# A minibinder against nicotinamide-nucleotide adenylyltransferase

A tyrosine on a helix marks one side of the binding site on nicotinamide-nucleotide adenylyltransferase from Sulfurisphaera tokodaii, an enzyme of NAD biosynthesis. Beside it lie a strand bearing two phenylalanines and a proline, and several loops. All structures and outcomes here are computed rather than measured, and real binding may differ.

Target sequence: MRAVFPGRFQPFHLGHLAVIEWLLSKYDELIIVVGSGKDSHTIYNPFTAGERILMIKKGLKEFNVDFTRVIFFPIMDSFTSGLWIRNLELYSPKFDVVVSGNPLVISDAREAGYIVDLPPMFNREMYNATKIRKLMLENNESWSELVPKSVYSFIKEIKGDERLRDIARNDY

Starting minibinder, 76 residues: MKKNKKKLKKLSKYLKKKKVVILVANLITQKDGGVRLIVFLEDKKGKSYMYILKFKNKKEARKALKEVDKIIEKSR

The predicted pose of the binder on its target:
Amino acid sequence: MRAVFPGRFQPFHLGHLAVIEWLLSKYDELIIVVGSGKDSHTIYNPFTAGERILMIKKGLKEFNVDFTRVIFFPIMDSFTSGLWIRNLELYSPKFDVVVSGNPLVISDAREAGYIVDLPPMFNREMYNATKIRKLMLENNESWSELVPKSVYSFIKEIKGDERLRDIARNDY
Amino acid sequence: MKKNKKKLKKLSKYLKKKKVVILVANLITQKDGGVRLIVFLEDKKGKSYMYILKFKNKKEARKALKEVDKIIEKSR
């Protein structure tokens, strides 16, 4: 069976990693759908799809996850368009289940006739991308504890936390 | 092998013309048995593009995918 795991991954964090490991214990293959593939260098979407895919690959490698079981699919439109499942059907291998706790994603998946599986809550208060971006904006390095070490190193290499602060300064 | 080189040269010209890099490539089998390699691309501003390579069988598509994966690794 193949499951679809959609997310923005802005950035990829340890909560996402835990969900992926759980999904690979349950399903044969995953399609990781990377949302907002057209958006980057904004407050809410600081990283490109390519950067986020690299973050996910680096985190999965750090934790010895088998890459042959994972497919990446950057969607060109946002999840709010309602067309992302149609594009996924056209341009990805057949899938059986959509995995999400996001009500809009759940609604879209059910309307398209897919079974929805709810991911376990792996310390959602601790591991969420909004908190991580807020800590980056505050120049508070404690966000380093919320991501895989390889993802931290990658974000520092591309100066991604500085990028987010620069965007915020130019917006105000 | 020579046919795959022609398709990969066309892809390489497209990458240079559009100034894009390859993000990932996925192999898709169509209902009619045809095989497509869906190549996702990104420019420096983060804009995404899709390039489709068509093959008659899985064997040729997998060979092309290996070459595309080398391009991805080189561009890292």

The binder meets this site mainly through three strands. Each variant is made from the running best and compared with it.

## The first strand and its surroundings

Swapping binder Ile28 to Val is expected to enhance affinity. Isoleucine rests against target Tyr91, Ser92 and Pro93, while valine reaches only Tyr91 and Ser92. Valine keeps the branched shape that suits a strand and, being a carbon smaller, may fit this spot more easily. This variant becomes the running best.

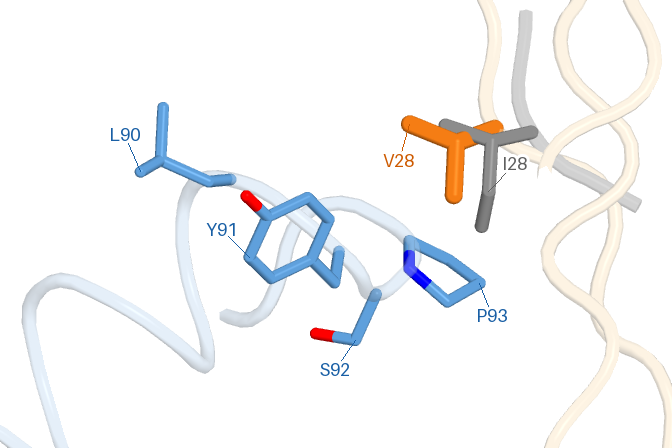
Binder Ile28 to Val near target Tyr91, Ser92 and Pro93, with the old side chain gray, the new one orange and target residues blue. The close-ups each come from a single predicted structure, whose polar contacts are dashed; the text goes by what most predictions agree on, which may be fewer bonds.

Changing binder Asn26 to Asp and Lys47 to Pro is predicted to diminish binding greatly, and the variant cannot be placed reliably on the target. Asn26 hydrogen-bonds to the backbone of target Phe72, whereas Lys47 has no stable contact. Aspartate lacks asparagine's hydrogen-bond donor, and proline may distort the third strand, so either could be responsible.

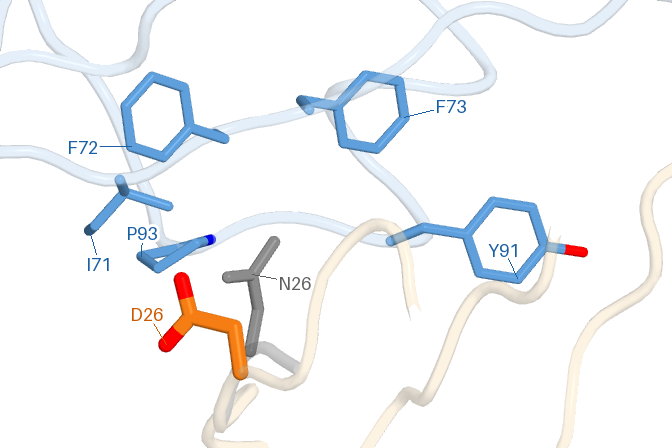
Binder Asn26 to Asp, laid onto the earlier design's pose, near target Ile71, Phe72 and Phe73.

## The third strand and the loop around target Met76

Replacing binder Tyr49 with Glu is expected to reduce affinity. Both side chains only graze target Met76, so the local contacts do not explain the result. Elsewhere, binder Met50 leaves Met76 and Val28 slips from Tyr91 to Pro93, while binder Asn26 gains target Ile71 and Ile52 gains Tyr91. The swap is dropped.

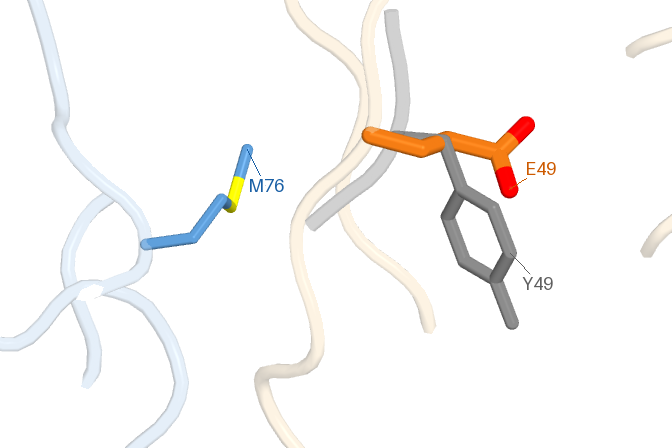
Binder Tyr49 to Glu beside target Met76.

With binder Leu23 changed to Val and Ser48 to Leu, the design is predicted to bind more tightly. Serine touches only target Met76, but leucine also covers Ala49, Pro74 and Ile75, plausibly burying more nonpolar surface. Position 23 trades target Ile53 and Pro74 for Gly50. Binder Asn26 gains Ile71, and Ile52 takes over from Val28 against Tyr91. Both swaps are carried forward, their shares of the gain unresolved.

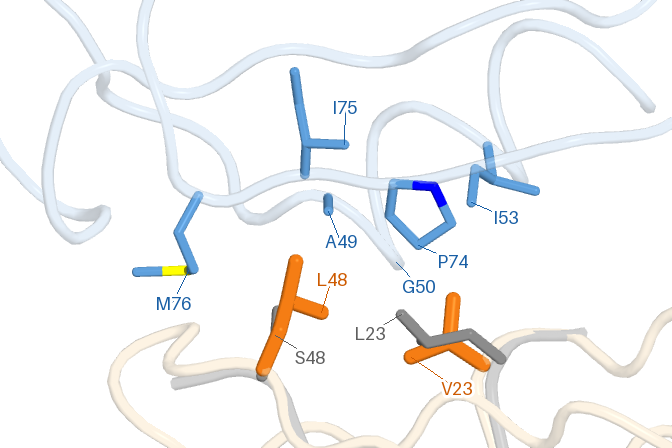
Binder Ser48 to Leu and Leu23 to Val among target Ala49, Gly50, Ile53, Pro74, Ile75 and Met76.

Swapping binder Gly34 to Thr, Leu48 to Val and Arg76 to Gln is predicted to boost binding. Val48 gives up target Ala49 and Ile75, keeps Pro74 and Met76, and settles against Gly37 with a hydrogen bond between their backbones. Gln76 lies on target Leu54 as arginine did, but without the positive charge that sat near target Lys58 in the starting design. Thr34 makes no lasting contact, and binder Arg36 gains a hydrogen bond to the backbone of target Leu90. No single swap can be credited, and all three enter the running best.

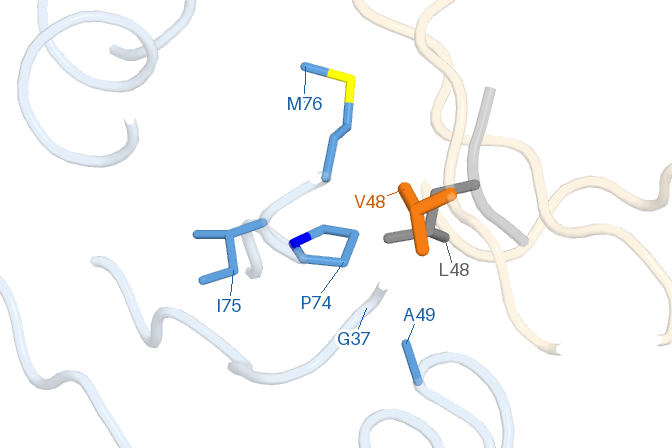
Binder Leu48 to Val near target Gly37, Pro74 and Met76.

## The binder's helices

Changing binder Lys6 to Glu and Ala64 to Gly is expected to leave affinity about the same. Both sit in helices with no steady hold on the target, before or after, which probably explains the indifference. Neither is kept.

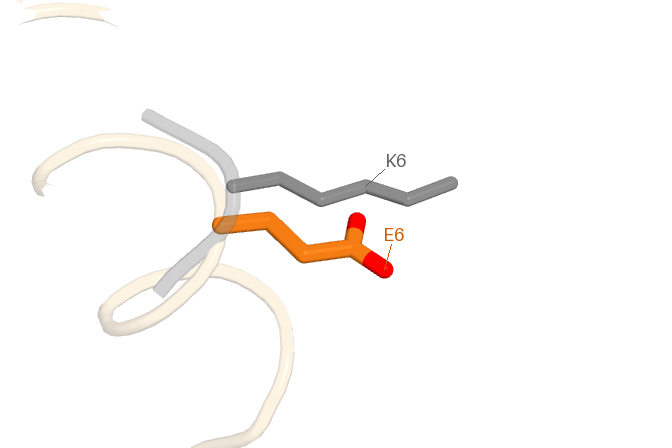
Binder Lys6 to Glu, with no target residue close enough to draw.

## Between target Met76 and Tyr91

A variant with binder Val48 to Leu, Met50 to Pro and Ala64 to Gly is predicted to bind far more weakly. Met50 spans target Met76 and Tyr91, but here proline holds neither. Leu48 regains Ala49 and Ile75 while losing Gly37, binder Asn26 leaves Ile71, and position 64 stays out of contact.

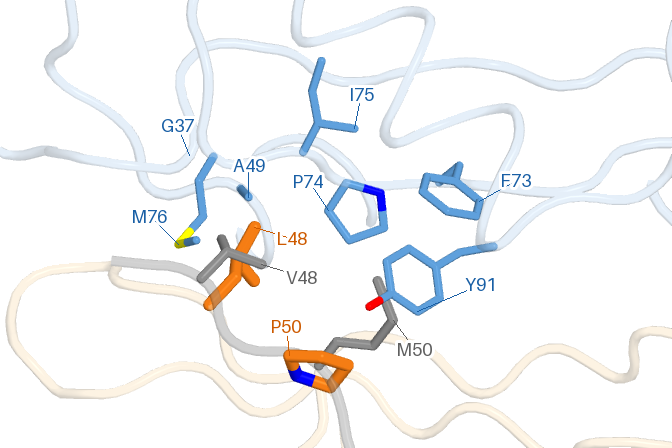
Binder Val48 to Leu and Met50 to Pro near target Gly37, Met76 and Tyr91.

Combining binder Ile38 to Val with Val48 to Leu and Met50 to Pro is expected to reduce affinity sharply. Position 38 still contacts target Tyr91, but Pro50 reaches only Met76. Leu48 touches Gly37 without the backbone hydrogen bond, and the links from binder Asn26 to Ile71 and Arg36 to Leu90 disappear.

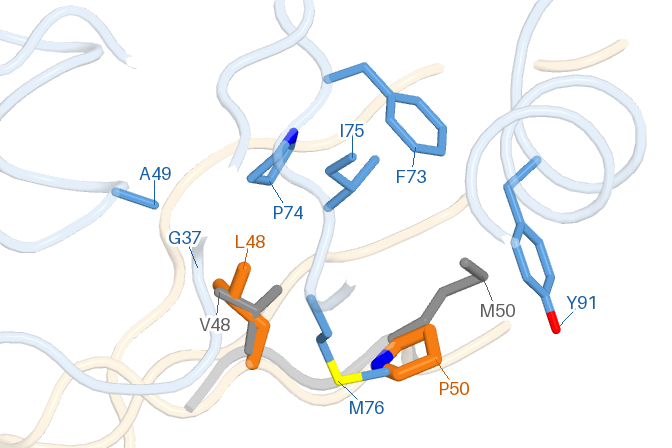
Binder Val48 to Leu and Met50 to Pro beside target Gly37, Pro74, Met76 and Tyr91.

When binder Leu53 to Met accompanies Val48 to Leu and Met50 to Pro, the variant is predicted to bind much more weakly. Position 53 has no regular target partner in either form. Pro50 again misses Tyr91, Leu48 loses Gly37, and binder Arg36 lets go of Leu90.

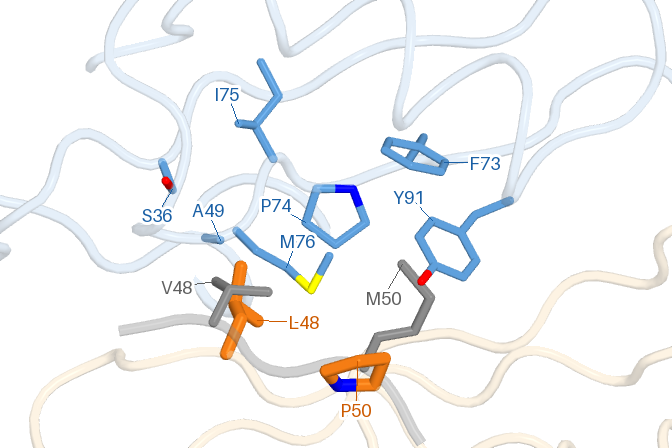
Binder Val48 to Leu and Met50 to Pro near target Ala49, Pro74, Met76 and Tyr91.

Binder Val48 to Leu and Met50 to Pro, with nothing else changed, are predicted to diminish binding severely. Pro50 has no stable contact, and the links to target Gly37, Ile71 and Leu90 go. Binder Val28 replaces Ile52 against Tyr91. This pair is thus sufficient for a large loss, perhaps because proline, rigid and lacking a backbone NH, disturbs the strand carrying positions 48, 50 and 52. The running best stands.

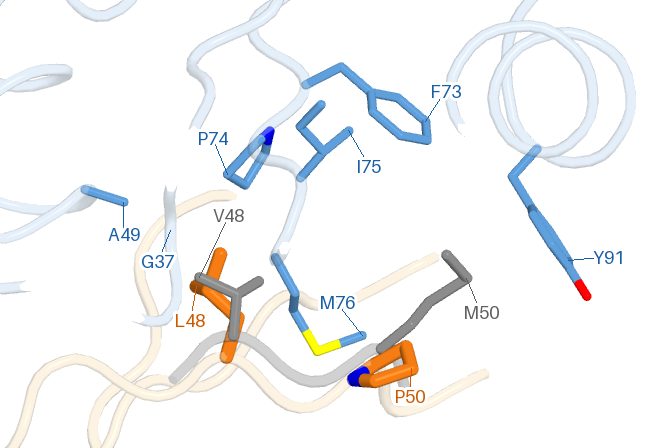
Binder Val48 to Leu and Met50 to Pro among target Gly37, Phe73, Pro74, Met76 and Tyr91.

## The second helix and the outskirts of the site

On its own, binder Ala64 to Gly is expected to have little effect on affinity. Neither residue engages the target, and although glycine tends to loosen helices, it seems tolerated here. The swap is not adopted.

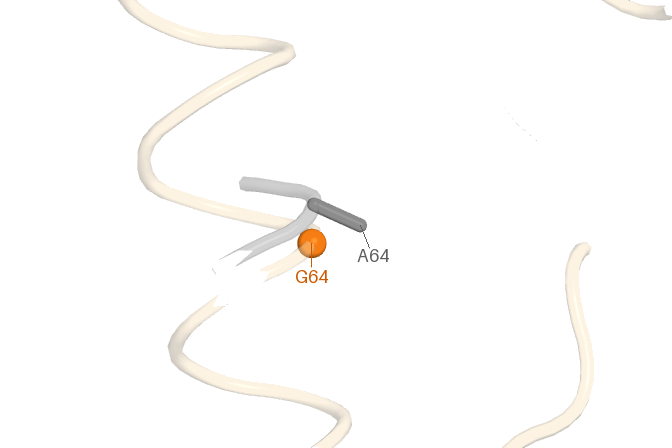
Binder Ala64 to Gly, with no target residue within drawing range.

Swapping binder Lys44 to Gly and Val48 to Leu leaves predicted binding essentially unchanged. Loop position 44 has no steady contact either way. Leu48 forfeits the hydrogen bond to target Gly37 but adds Ala49 to its packing, which may compensate. The bond therefore looks dispensable, though Val48 stays.

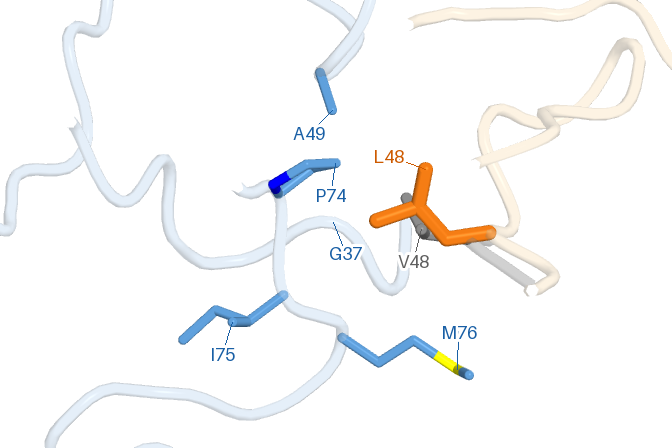
Binder Val48 to Leu near target Gly37, Ala49, Pro74 and Met76.

Changing binder Leu15 to Val, Val48 to Leu and Ile52 to Val is expected to reduce affinity. Val52 no longer reaches target Tyr91, Leu48 holds only Pro74 and Met76, and binder Lys45 loses its hydrogen bonds to target Ser40. The shorter side chain at 52 is a plausible cause, but position 15, a helix residue without target contacts, could matter through the fold.

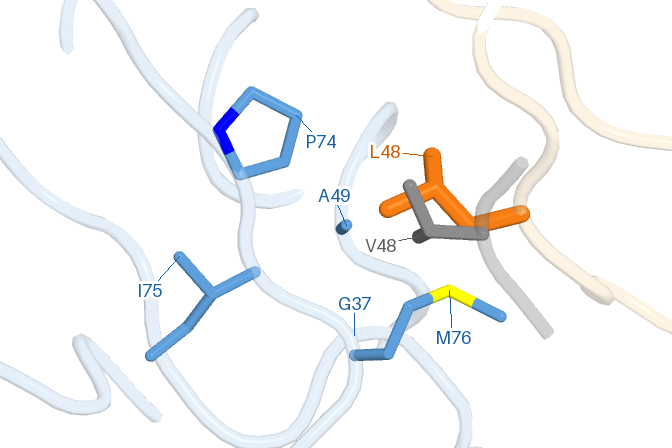
Binder Val48 to Leu beside target Pro74 and Met76.

A variant with binder Lys44 to Gly, Val48 to Leu and Tyr49 to Glu is predicted to bind about as tightly as the running best. Gly44 brushes target His41, Leu48 exchanges Gly37 for Ala49, and Glu49, like the tyrosine, only skims Met76.

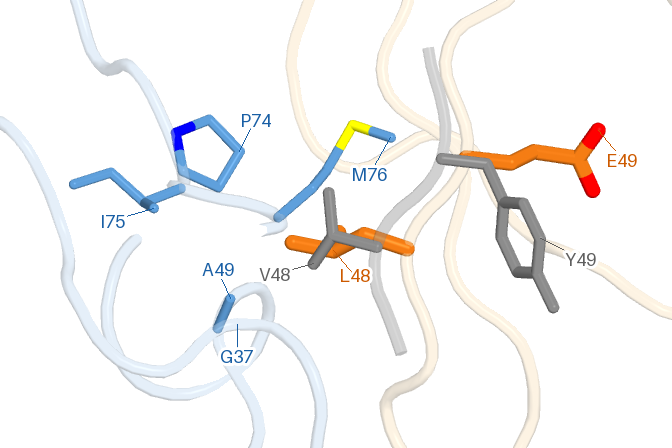
Binder Val48 to Leu and Tyr49 to Glu near target Gly37, Ala49 and Met76.

Binder Val48 to Leu and Tyr49 to Glu by themselves are expected to preserve affinity. Leu48 lies against target Gly37, Ala49, Pro74 and Met76, and position 49 remains peripheral. Glu49 was unfavorable in an earlier design with Ser48, so its cost appears to depend on context, perhaps on nonpolar packing next door. Neither glutamate variant displaces the running best.

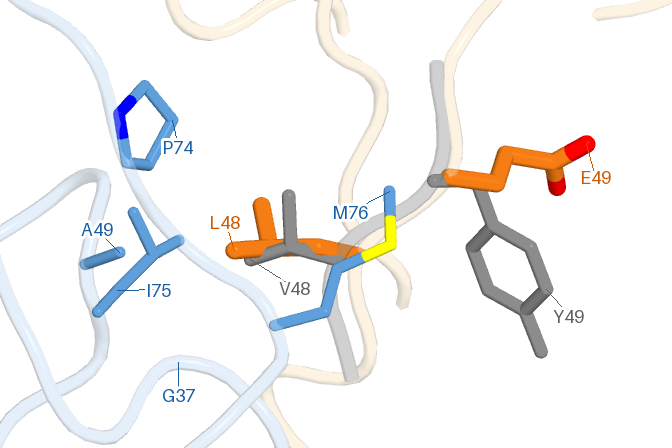
Binder Val48 to Leu and Tyr49 to Glu beside target Gly37, Ala49, Pro74 and Met76.

## Around target Tyr91

Replacing binder Leu27 with Tyr and Val28 with Ala is predicted to diminish binding. Position 27 makes only glancing contact with target Pro93 in either form. Val28 rests on Ser92, whereas alanine merely grazes Tyr91, Ser92 and Pro93. Alanine may be too small, although the tyrosine's effect cannot be separated out. Both swaps are dropped.

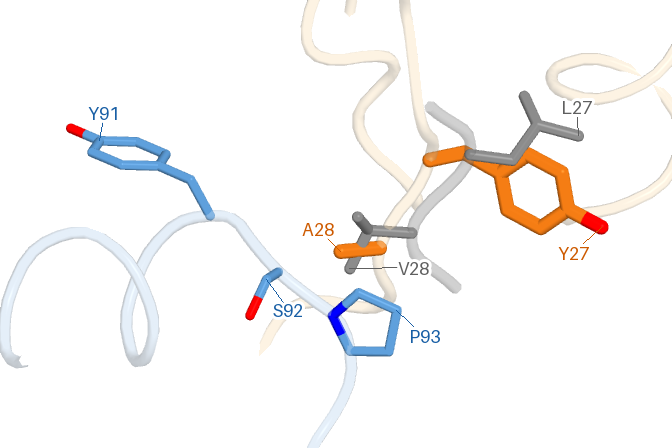
Binder Val28 to Ala and Leu27 to Tyr near target Tyr91, Ser92 and Pro93.

With binder Met50 to Pro alone, the design is predicted to bind more weakly. Proline still touches target Met76 and Tyr91, but binder Asn26 loses Ile71, and hydrogen bonds from binder Glu42 to Thr48 and Lys45 to Ser40 disappear, while Val23 gains Ile53. These scattered changes suggest an altered backbone or pose. The predicted loss is smaller than with Leu48, so the two swaps seem to combine badly.

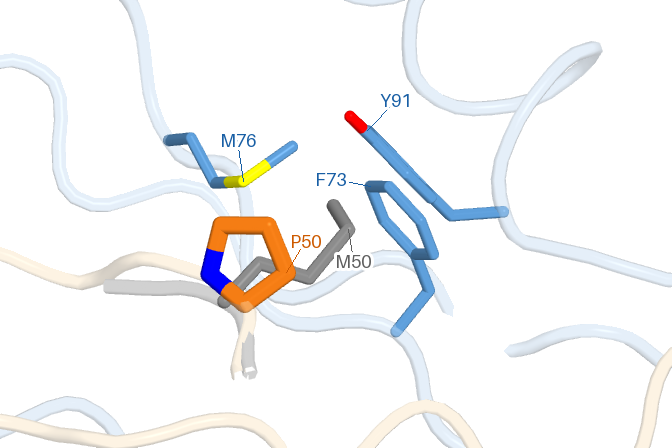
Binder Met50 to Pro near target Phe73, Met76 and Tyr91.

## The interface as a whole

The best design overall carries Leu23 to Val, Ile28 to Val, Gly34 to Thr, Ser48 to Val and Arg76 to Gln. It is predicted to bind far more tightly than the starting design, with a confidently modelled interface.

Final sequence: MKKNKKKLKKLSKYLKKKKVVIVVANLVTQKDGTVRLIVFLEDKKGKVYMYILKFKNKKEARKALKEVDKIIEKSQ

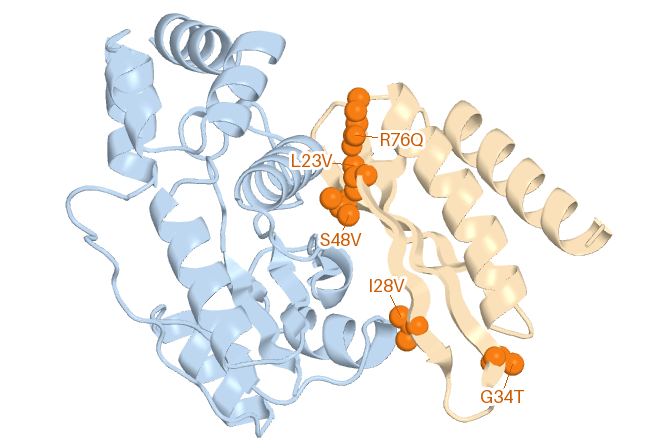
The final complex, with the target pale blue, the binder pale orange and side chains that differ from the start as orange spheres.

The predictions favor a nonpolar sheet face over target Phe73, Pro74, Met76 and Tyr91. Binder Val24 and Phe40 cover the Phe73–Pro74 stretch, while Ile38, Met50 and Ile52 gather on Tyr91. Position 48 suits valine or leucine, and position 28 prefers valine to isoleucine. Val23 against target Gly50 and a neutral Gln76 against Leu54 also belong to favored variants, though neither is tested alone.

Polar contacts frame this core: binder Asn26 bonds to the backbone of target Phe72, Glu42 to Thr48 and the backbone of Ala49 and Gly50, Arg36 to the backbone of Leu90, and the backbone of Lys45 to Ser40. Positions 6, 44 and 64 appear tolerant. The predictions argue against proline at 50, especially with Leu48, and against Asp26 combined with Pro47. More tentatively, they discourage shortening the side chain at 52 or reducing position 28 to alanine.